Mutations in a nanobody designed against an Mth938-like domain-containing protein

The starting design is a 126-residue nanobody (VHH) that meets its target, an Mth938-like domain-containing protein, with all three CDR loops.

Target sequence: MVVDGRRYTSDLIIRPDGVLDGWWRKEGHRLHLEDLDKALEAEPEVLVVGTGYAGLMKVPKDVREALSARGIEVVVESTRKAWRTYNRLVEEGRRVVAAFHLTC

Starting nanobody: QVQLQESGGGLVQAGGSLRLSCAASGNTYNLYRMGWYRQAPGKERELVASIISGGSTNYADSVKGRFTISRDNAKNTVYLQMNSLKPEDTAVYYCAAAGQLLIDSDYYSESYYKYWGQGTQVTVSS

Modelled complex:
């Protein structure tokens, strides 16, 4: 994935002010709420989660519910779809953060 | 919604300097990239300079070494310091801003800038 001419091959978080590369996650194919601390610092209205090119990362129901309880709209898609959704939401003027798994 | 307001334009003699300011108000969290465009009579609007929230800048070749873009993220304001002005710098200068888009290039065409100011006239006399 290329952002501002820089290629990223590791999992990343995209915030309104820039990219955090090297996003460390507790488990490779399962998202935990603690993985999202840096994303939530940006106080998103919408969190777009890319589950990998093949969609293999799981976003458990308890994580989705915890985000909803904070008033955060969560969009969960394969990373191929998620980057387009992210761009559309930014162009609509939403406060958007993305958390992308970039491999399978 | 974001509103952009330019200031600092005017009439200046060739070789002189001006400093343009652009203050943003509204939902300012989507101001990842800010920049200045200009349009001279009968010409297409062209990029002058841009800056991202992290400070990286881009300049048109025609202004490199003479113009400096900077931003104050706390004030949501972008500046254009214009030195060694030439008559060919005469134009309406527009402030523009865009959110961070995922595109496969470091080139951001004019169409990616969603927010635009009304413009400020800069006139450089010989």
């Amino acid at each position: 994935m290329v952002v501002d001419g820089r290629r990223y091959t590791s999992d990343l978080i995209i915030r309104p002010d820039g990219v955090l590369d090297g996003w460390w996650r507790k488990e490779g194919h399962r998202l935990h709420l603690e993985d999202l601390d840096k994303a939530l610092e940006a106080e998103p209205e919408v969190l777009v989660v890319g589950t990998g090119y093949a969609g293999l990362m799981k976003v458990p129901k308890d994580v989705r519910e915890a985000l909803s309880a904070r008033g955060i709209e969560v969009v969960v898609e394969s990373t191929r779809k998620a980057w387009r959704t992210y761009n559309r939401l930014v162009e609509e003027g939403r406060r958007v953060v993305a958390a992308f798994h970039l491999t399978c | 919604q974001v509103q952009l307001q330019e200031s600092g334009g005017g009439l200046v003699q060739a070789g002189g300097s001006l400093r343009l300011s652009c203050a943003a108000s509204g939902n300012t969290y989507n101001l990842y990239r800010m920049g200045w465009y200009r349009q001279a009579p009968g010409k297409e609007r062209e990029l002058v300079a841009s800056i991202i929230s992290g400070g990286s800048t881009n300049y048109a070749d025609s202004v490199k070494g003479r113009f400096t873009i900077s931003r104050d993220n706390a004030k949501n304001t972008v500046y254009l310091q214009m030195n060694s002005l030439k008559p060919e710098d005469t134009a309406v200068y527009y402030c523009a801003a865009a959110g961070q888009l995922l595109i496969d290039s470091d080139y951001y065409s004019e169409s990616y800038y969603k927010y635009w100011g009304q413009g400020t006239q800069v006139t450089v006399s010989s």

Numbering is sequential along each chain, and all mutations are in the nanobody. In CDR1, Tyr29 rests on target Arg95, Tyr32 hydrogen-bonds to target Asp4 and lies against target Asp17 and Gly18, and Arg33 forms a salt bridge with the same Asp4. Ser53 in CDR2 hydrogen-bonds to the backbone of target Asp17, while Leu102 in CDR3 contacts target Asn87. All structures and binding outcomes here are computed, and none has been tested experimentally.

Round 1 changes leucine 102 to isoleucine, leaving predicted binding about the same. Ile102 reaches a hydrophobic pocket formed by target Met1, Ile14, Trp83, Tyr86 and Phe100. The contacts do not explain why this brings no gain, and the starting design stays.

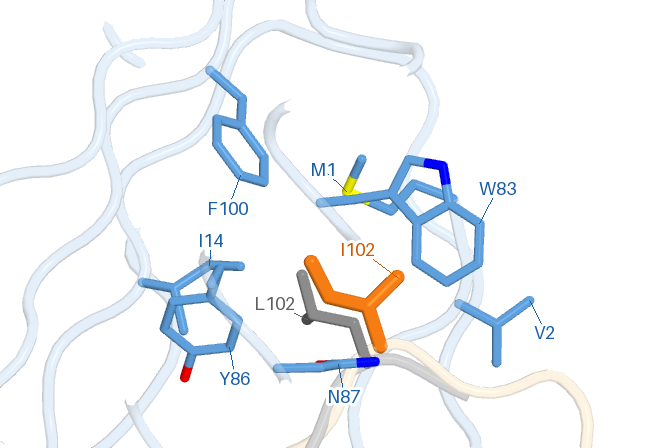
Leucine 102 (gray) to isoleucine (orange), with target residues including Ile14, Trp83 and Phe100 in blue. Dashes in these pictures mark polar contacts in a single prediction; the text counts only contacts that most of the models share.

Round 2, glutamine 100 to leucine, is predicted to improve binding greatly. Glutamine only grazed the target, whereas Leu100 packs against target Ile14 and Gly18 and hydrogen-bonds through its backbone to target Tyr86. A nonpolar side chain probably suits this patch because it can be buried without stripping water from an amide. This becomes the best design so far.

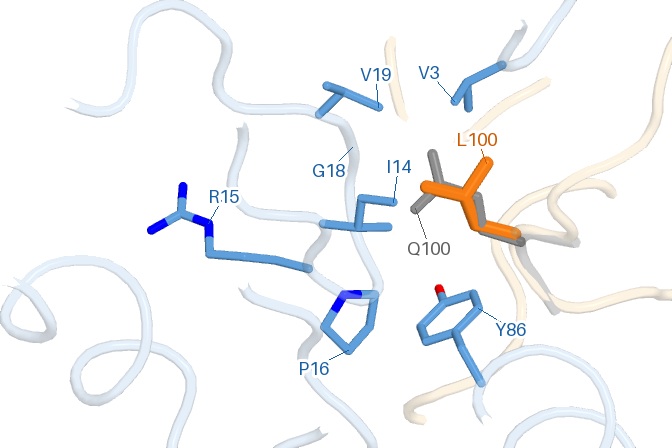
Glutamine 100 to leucine, with target Ile14, Gly18 and Tyr86.

Round 3 combines asparagine 30 to threonine, serine 53 to arginine, leucine 100 to isoleucine and serine 105 to asparagine, and is predicted to impair binding severely. The nanobody cannot be placed reliably on the target, so the cause is unclear, and the set is dropped.

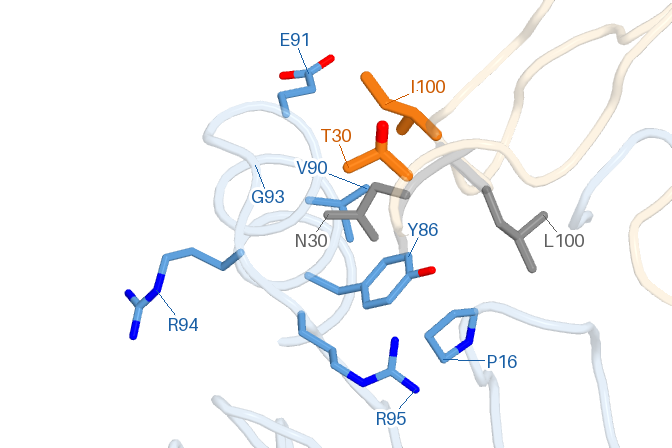
Leucine 100 to isoleucine and asparagine 30 to threonine, with target Tyr86 and Arg94.

In round 4, asparagine 30 to glutamine, leucine 100 to glutamine and isoleucine 103 to valine sharply impair predicted binding. Position 100 gives up target Ile14 and Gly18, while positions 29 and 30 lose hydrogen bonds to the target backbone. Undoing round 2 is a likely contributor, and the Leu100 design stays.

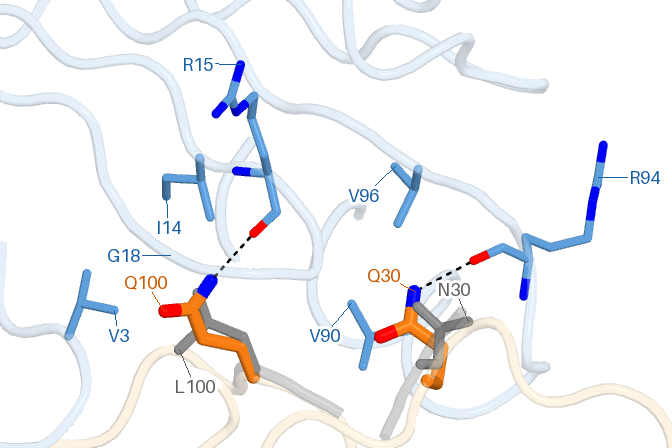
Leucine 100 and asparagine 30 to glutamine, with target Ile14 and Arg94.

Round 5 brings tyrosine 29 to serine, tyrosine 32 to phenylalanine, alanine 98 to glycine and isoleucine 103 to threonine, greatly impairing modelled binding. No dependable complex emerges. Phenylalanine lacks the hydroxyl that probably bonded to target Asp4, but no single mutation can be blamed, and none is kept.

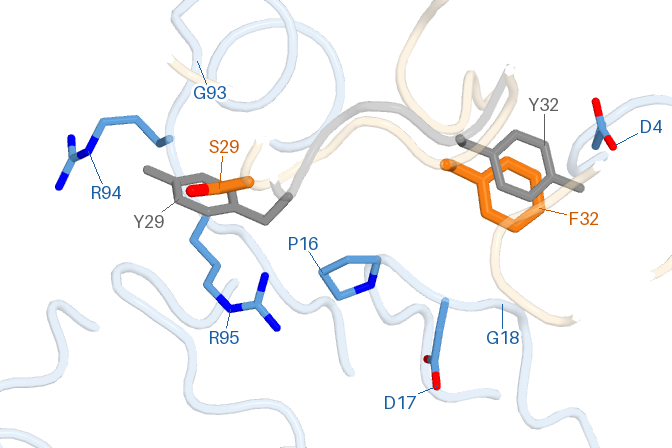
Tyrosine 32 to phenylalanine and tyrosine 29 to serine, with target Asp4 and Arg95.

With leucine 101 to methionine in round 6, predicted binding is essentially unchanged. Both nonpolar side chains lie along target Asn87, Val90 and Glu91, suggesting that this helix face accepts either. Leu101 stays.

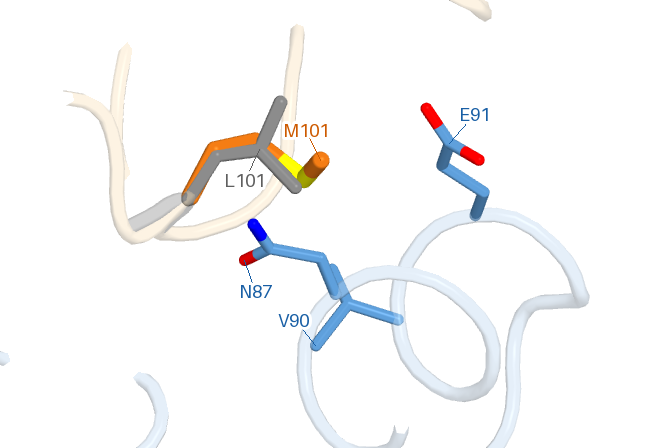
Leucine 101 to methionine, with target Asn87, Val90 and Glu91.

Round 7 joins asparagine 30 to glutamine, leucine 101 to methionine, leucine 102 to isoleucine and tyrosine 115 to arginine, and is predicted to improve binding. The longer Gln30 keeps the hydrogen bond to the backbone of target Arg94 and also reaches target Val90 and Gly93. Arg115 bonds to the backbone of target Glu91, and Ile102 occupies the pocket that Leu102 already reaches in the round 2 design. Met101 and Ile103 gain backbone-to-backbone hydrogen bonds with target Asp4 and Val2, respectively, which may steady CDR3. The credit cannot be divided, and all four mutations carry forward.

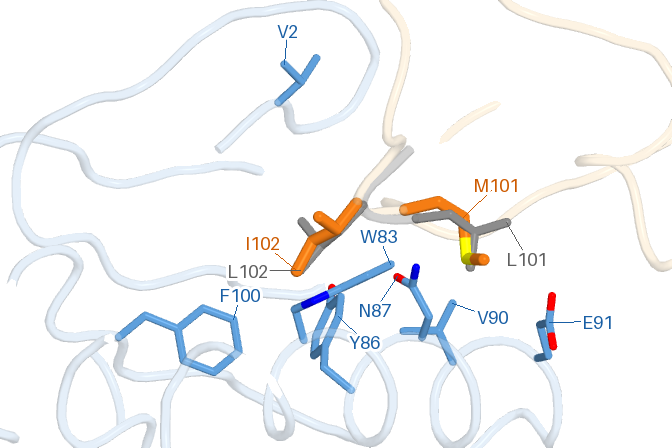
Leucine 102 to isoleucine and leucine 101 to methionine, with target Trp83, Asn87 and Glu91.

In round 8, glutamine 30 to glycine, alanine 98 to glycine, methionine 101 to arginine and isoleucine 103 to threonine are predicted to impair binding greatly. Arg101 gains a salt bridge with target Glu91, but positions 30 and 101 both stop covering target Val90, and the bond to target Arg94 disappears. A surface charge pair may be poor compensation for these losses. The round 7 design remains the best so far.

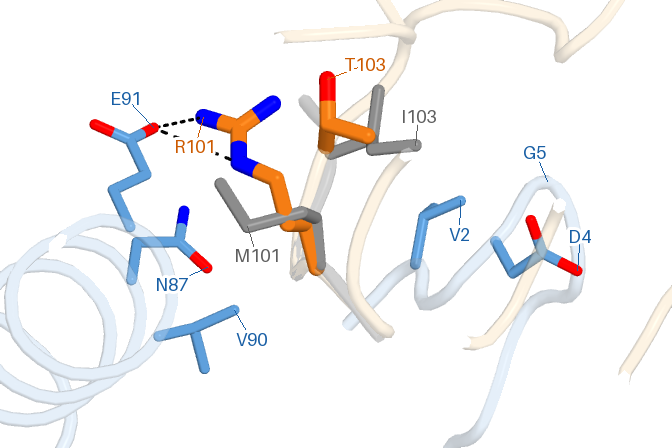
Methionine 101 to arginine and isoleucine 103 to threonine, with target Asp4 and Glu91.

Round 9 tries isoleucine 102 to proline, tyrosine 108 to arginine and arginine 115 to glutamate, and predicted binding is severely impaired. The variant has no reliable placement and is discarded. Proline might underfill the pocket and constrain the loop, though its effect is not isolated.

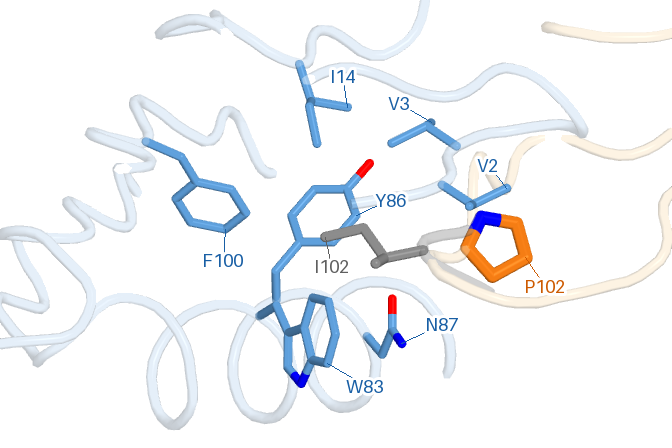
Isoleucine 102 to proline, with target Trp83, Tyr86 and Asn87.

Glutamine 30 to isoleucine, in round 10, is predicted to impair binding. Ile30 still touches target Gly93 but loses target Val90 and the hydrogen bond to target Arg94. This loop appears to prefer a side chain with a polar tip, so Gln30 stays.

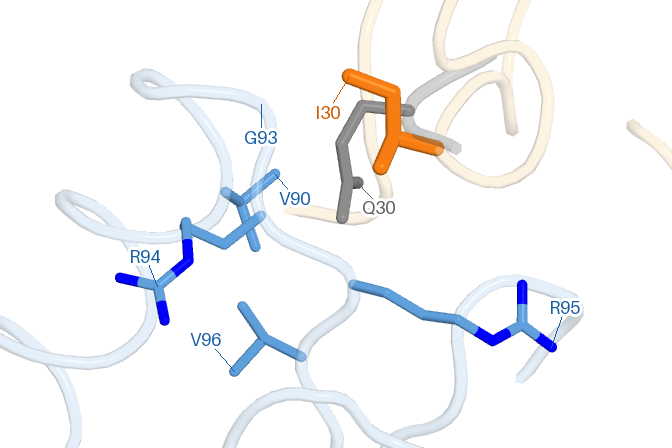
Glutamine 30 to isoleucine, with target Val90, Gly93 and Arg94.

Round 11 combines tyrosine 29 to asparagine, isoleucine 52 to leucine, isoleucine 102 to methionine and aspartate 106 to glutamate, greatly impairing computed binding. Met102 sits outside the pocket, and Asn29 only brushes target Arg95. Losing the hydrophobic anchor plausibly contributes, and the set is dropped.

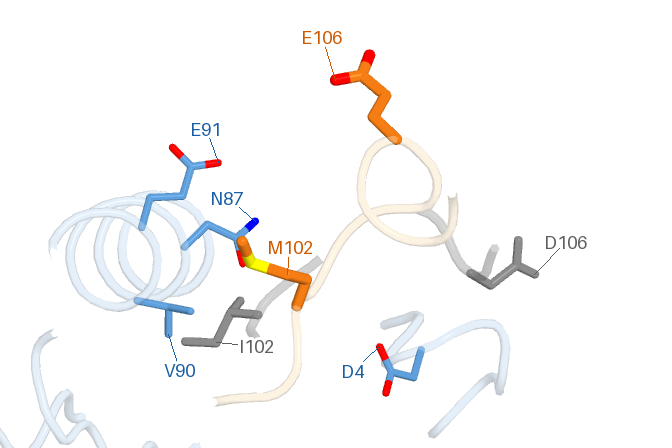
Isoleucine 102 to methionine and aspartate 106 to glutamate, with target Asp4 and Asn87 and the old binder overlaid on the new pose.

In round 12, tyrosine 32 to histidine, methionine 101 to histidine and isoleucine 103 to valine are predicted to impair binding. His32 gains a hydrogen bond to target Asp4, but position 101 loses its backbone bond to that residue and its contact with target Val90. A polar ring may follow the helix less well than flexible methionine. None is kept.

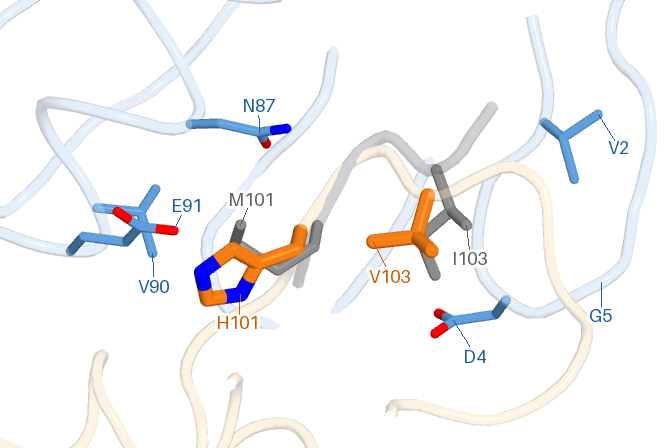
Methionine 101 to histidine and isoleucine 103 to valine, with target Asp4 and Val90.

Round 13 introduces tyrosine 29 to arginine, leucine 100 to valine and isoleucine 103 to valine, with little effect on predicted binding. Arg29 adds a salt bridge with target Glu45, while the shorter Val100 keeps target Ile14 but loses target Val3, Asp4 and Gly18. Gains and losses may cancel, and the round 7 design stands.

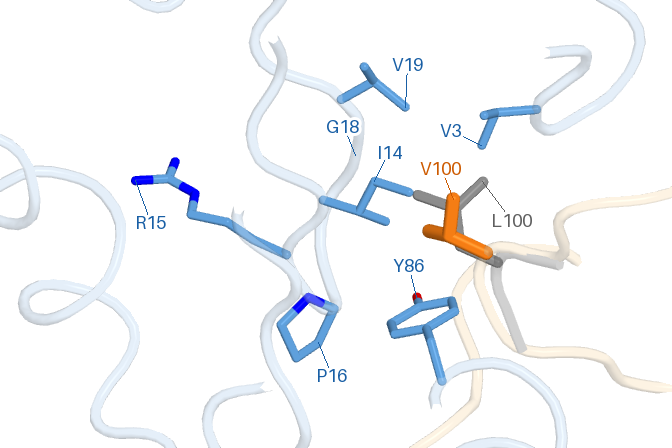
Leucine 100 to valine, with target Val3, Ile14 and Gly18.

Glycine 99 to threonine, leucine 100 to isoleucine and tyrosine 108 to asparagine, in round 14, are predicted to impair binding heavily. Thr99 gains contact with target Val90, but positions 100 and 108 let go of target Asp4, and Lys114 and Arg115 lose target Glu91. These losses suggest a less favorable CDR3 fit, and the set is discarded.

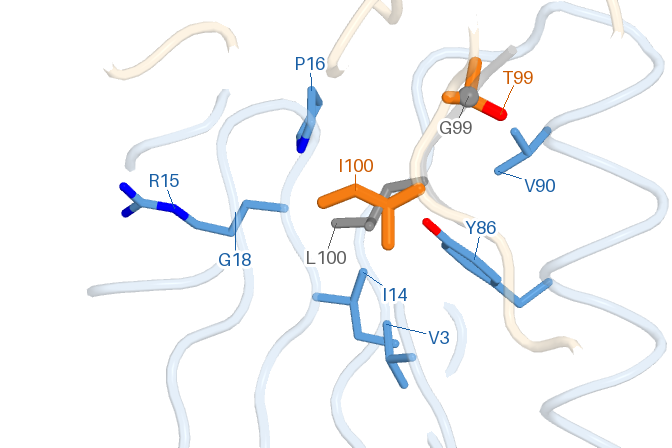
Leucine 100 to isoleucine and glycine 99 to threonine, with target Ile14 and Val90.

Round 15 tests tyrosine 29 to aspartate, isoleucine 102 to histidine, isoleucine 103 to methionine and serine 105 to methionine, which severely impair predicted binding. The modelled placement is too uncertain to read contacts from, though histidine seems a poor match for a hydrophobic pocket and aspartate could repel target Glu45. Nothing carries forward.

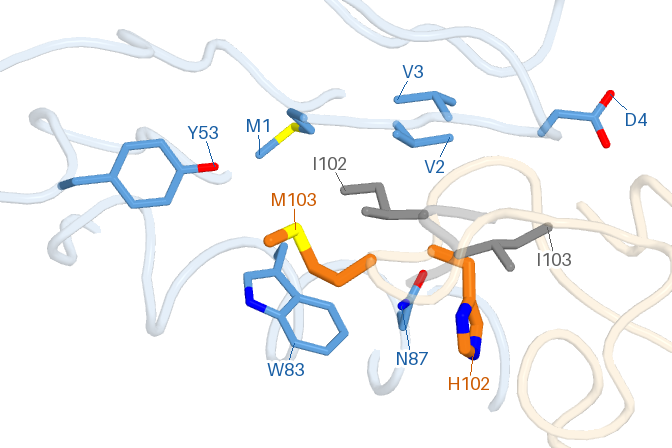
Isoleucine 102 to histidine and isoleucine 103 to methionine, with target Met1, Val2 and Trp83.

In round 16, tyrosine 32 to phenylalanine, isoleucine 102 to arginine and isoleucine 103 to proline are expected to impair binding greatly. No trustworthy complex results, and the set is dropped. Possible reasons are the cost of burying arginine's charge and proline's lack of a backbone NH for pairing with the target strand.

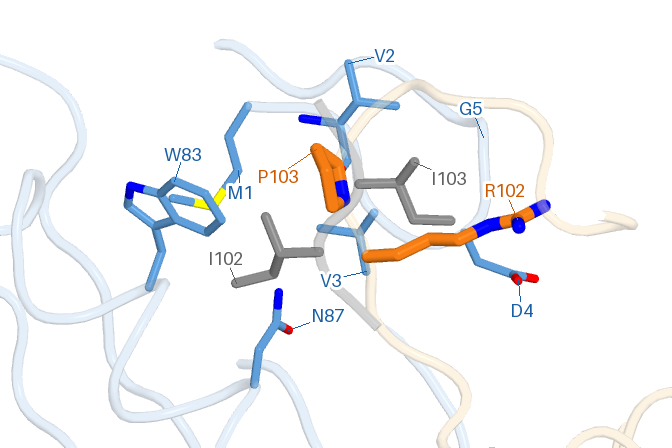
Isoleucine 102 to arginine and isoleucine 103 to proline, overlaid on the earlier design's pose, with target Val2 and Trp83.

Round 17 changes only leucine 100 to glutamine and is predicted to impair binding. Gln100 gains a hydrogen bond to the backbone of target Arg15 but loses contact with target Ile14 and Asp4. As in round 2, nonpolar packing appears to matter more here than a polar group, and Leu100 stays.

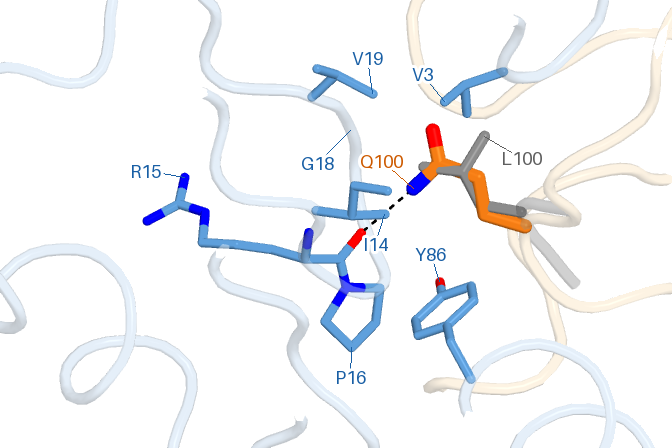
Leucine 100 to glutamine, with target Ile14, Arg15 and Gly18.

Round 18 combines tyrosine 29 to histidine, serine 53 to isoleucine and tyrosine 107 to isoleucine, and is predicted to improve binding. His29 remains against target Arg95 and adds a hydrogen bond to target Glu45. Ile53 trades serine's hydrogen bond for packing against target Asp17, while position 107 has no lasting contact before or after. Either new interaction could contribute, and all three mutations are kept.

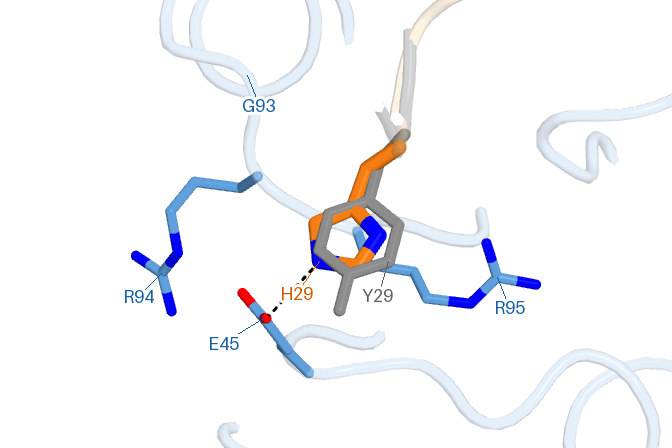
Tyrosine 29 to histidine, with target Glu45 and Arg95.

The round 18 design is the best overall, with a confidently modelled interface and greatly improved predicted binding over the start. Its changed residues are His29, Gln30, Ile53, Leu100, Met101, Ile102, Ile107 and Arg115.

Final nanobody: QVQLQESGGGLVQAGGSLRLSCAASGNTHQLYRMGWYRQAPGKERELVASIIIGGSTNYADSVKGRFTISRDNAKNTVYLQMNSLKPEDTAVYYCAAAGLMIIDSDIYSESYYKRWGQGTQVTVSS

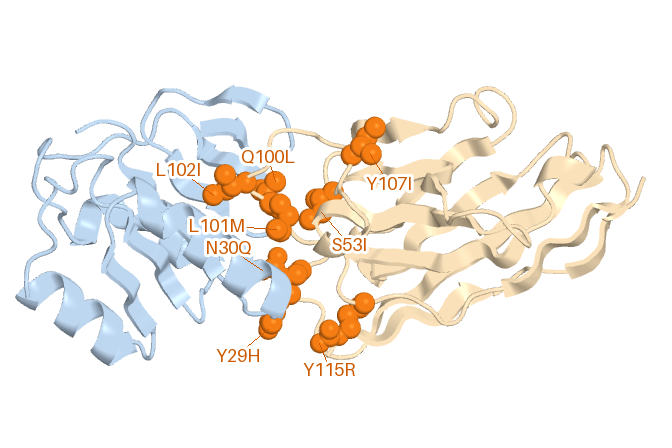
The final complex, with the target pale blue, the nanobody pale orange and side chains that differ from the start as orange spheres.

Against this target, the predictions favor a hydrophobic CDR3 core. The clearest preference is leucine at binder position 100, against target Ile14 and Gly18. Leucine or methionine suits position 101 along the target helix, leucine or isoleucine suits position 102 in the pocket, and the backbone of Ile103 pairs with the target's N-terminal strand.

Around that core, they favor mostly polar partners: glutamine at binder position 30 for the backbone of target Arg94, and possibly a hydrogen-bond donor at position 29 for target Glu45. Binder Arg33 and Tyr108 engage target Asp4, although neither is tested alone. The predictions argue against glutamine at binder position 100 and isoleucine at 30. Less certainly, since these appear only alongside other mutations, they also disfavor arginine or histidine at 101 and proline, methionine, histidine or arginine at 102.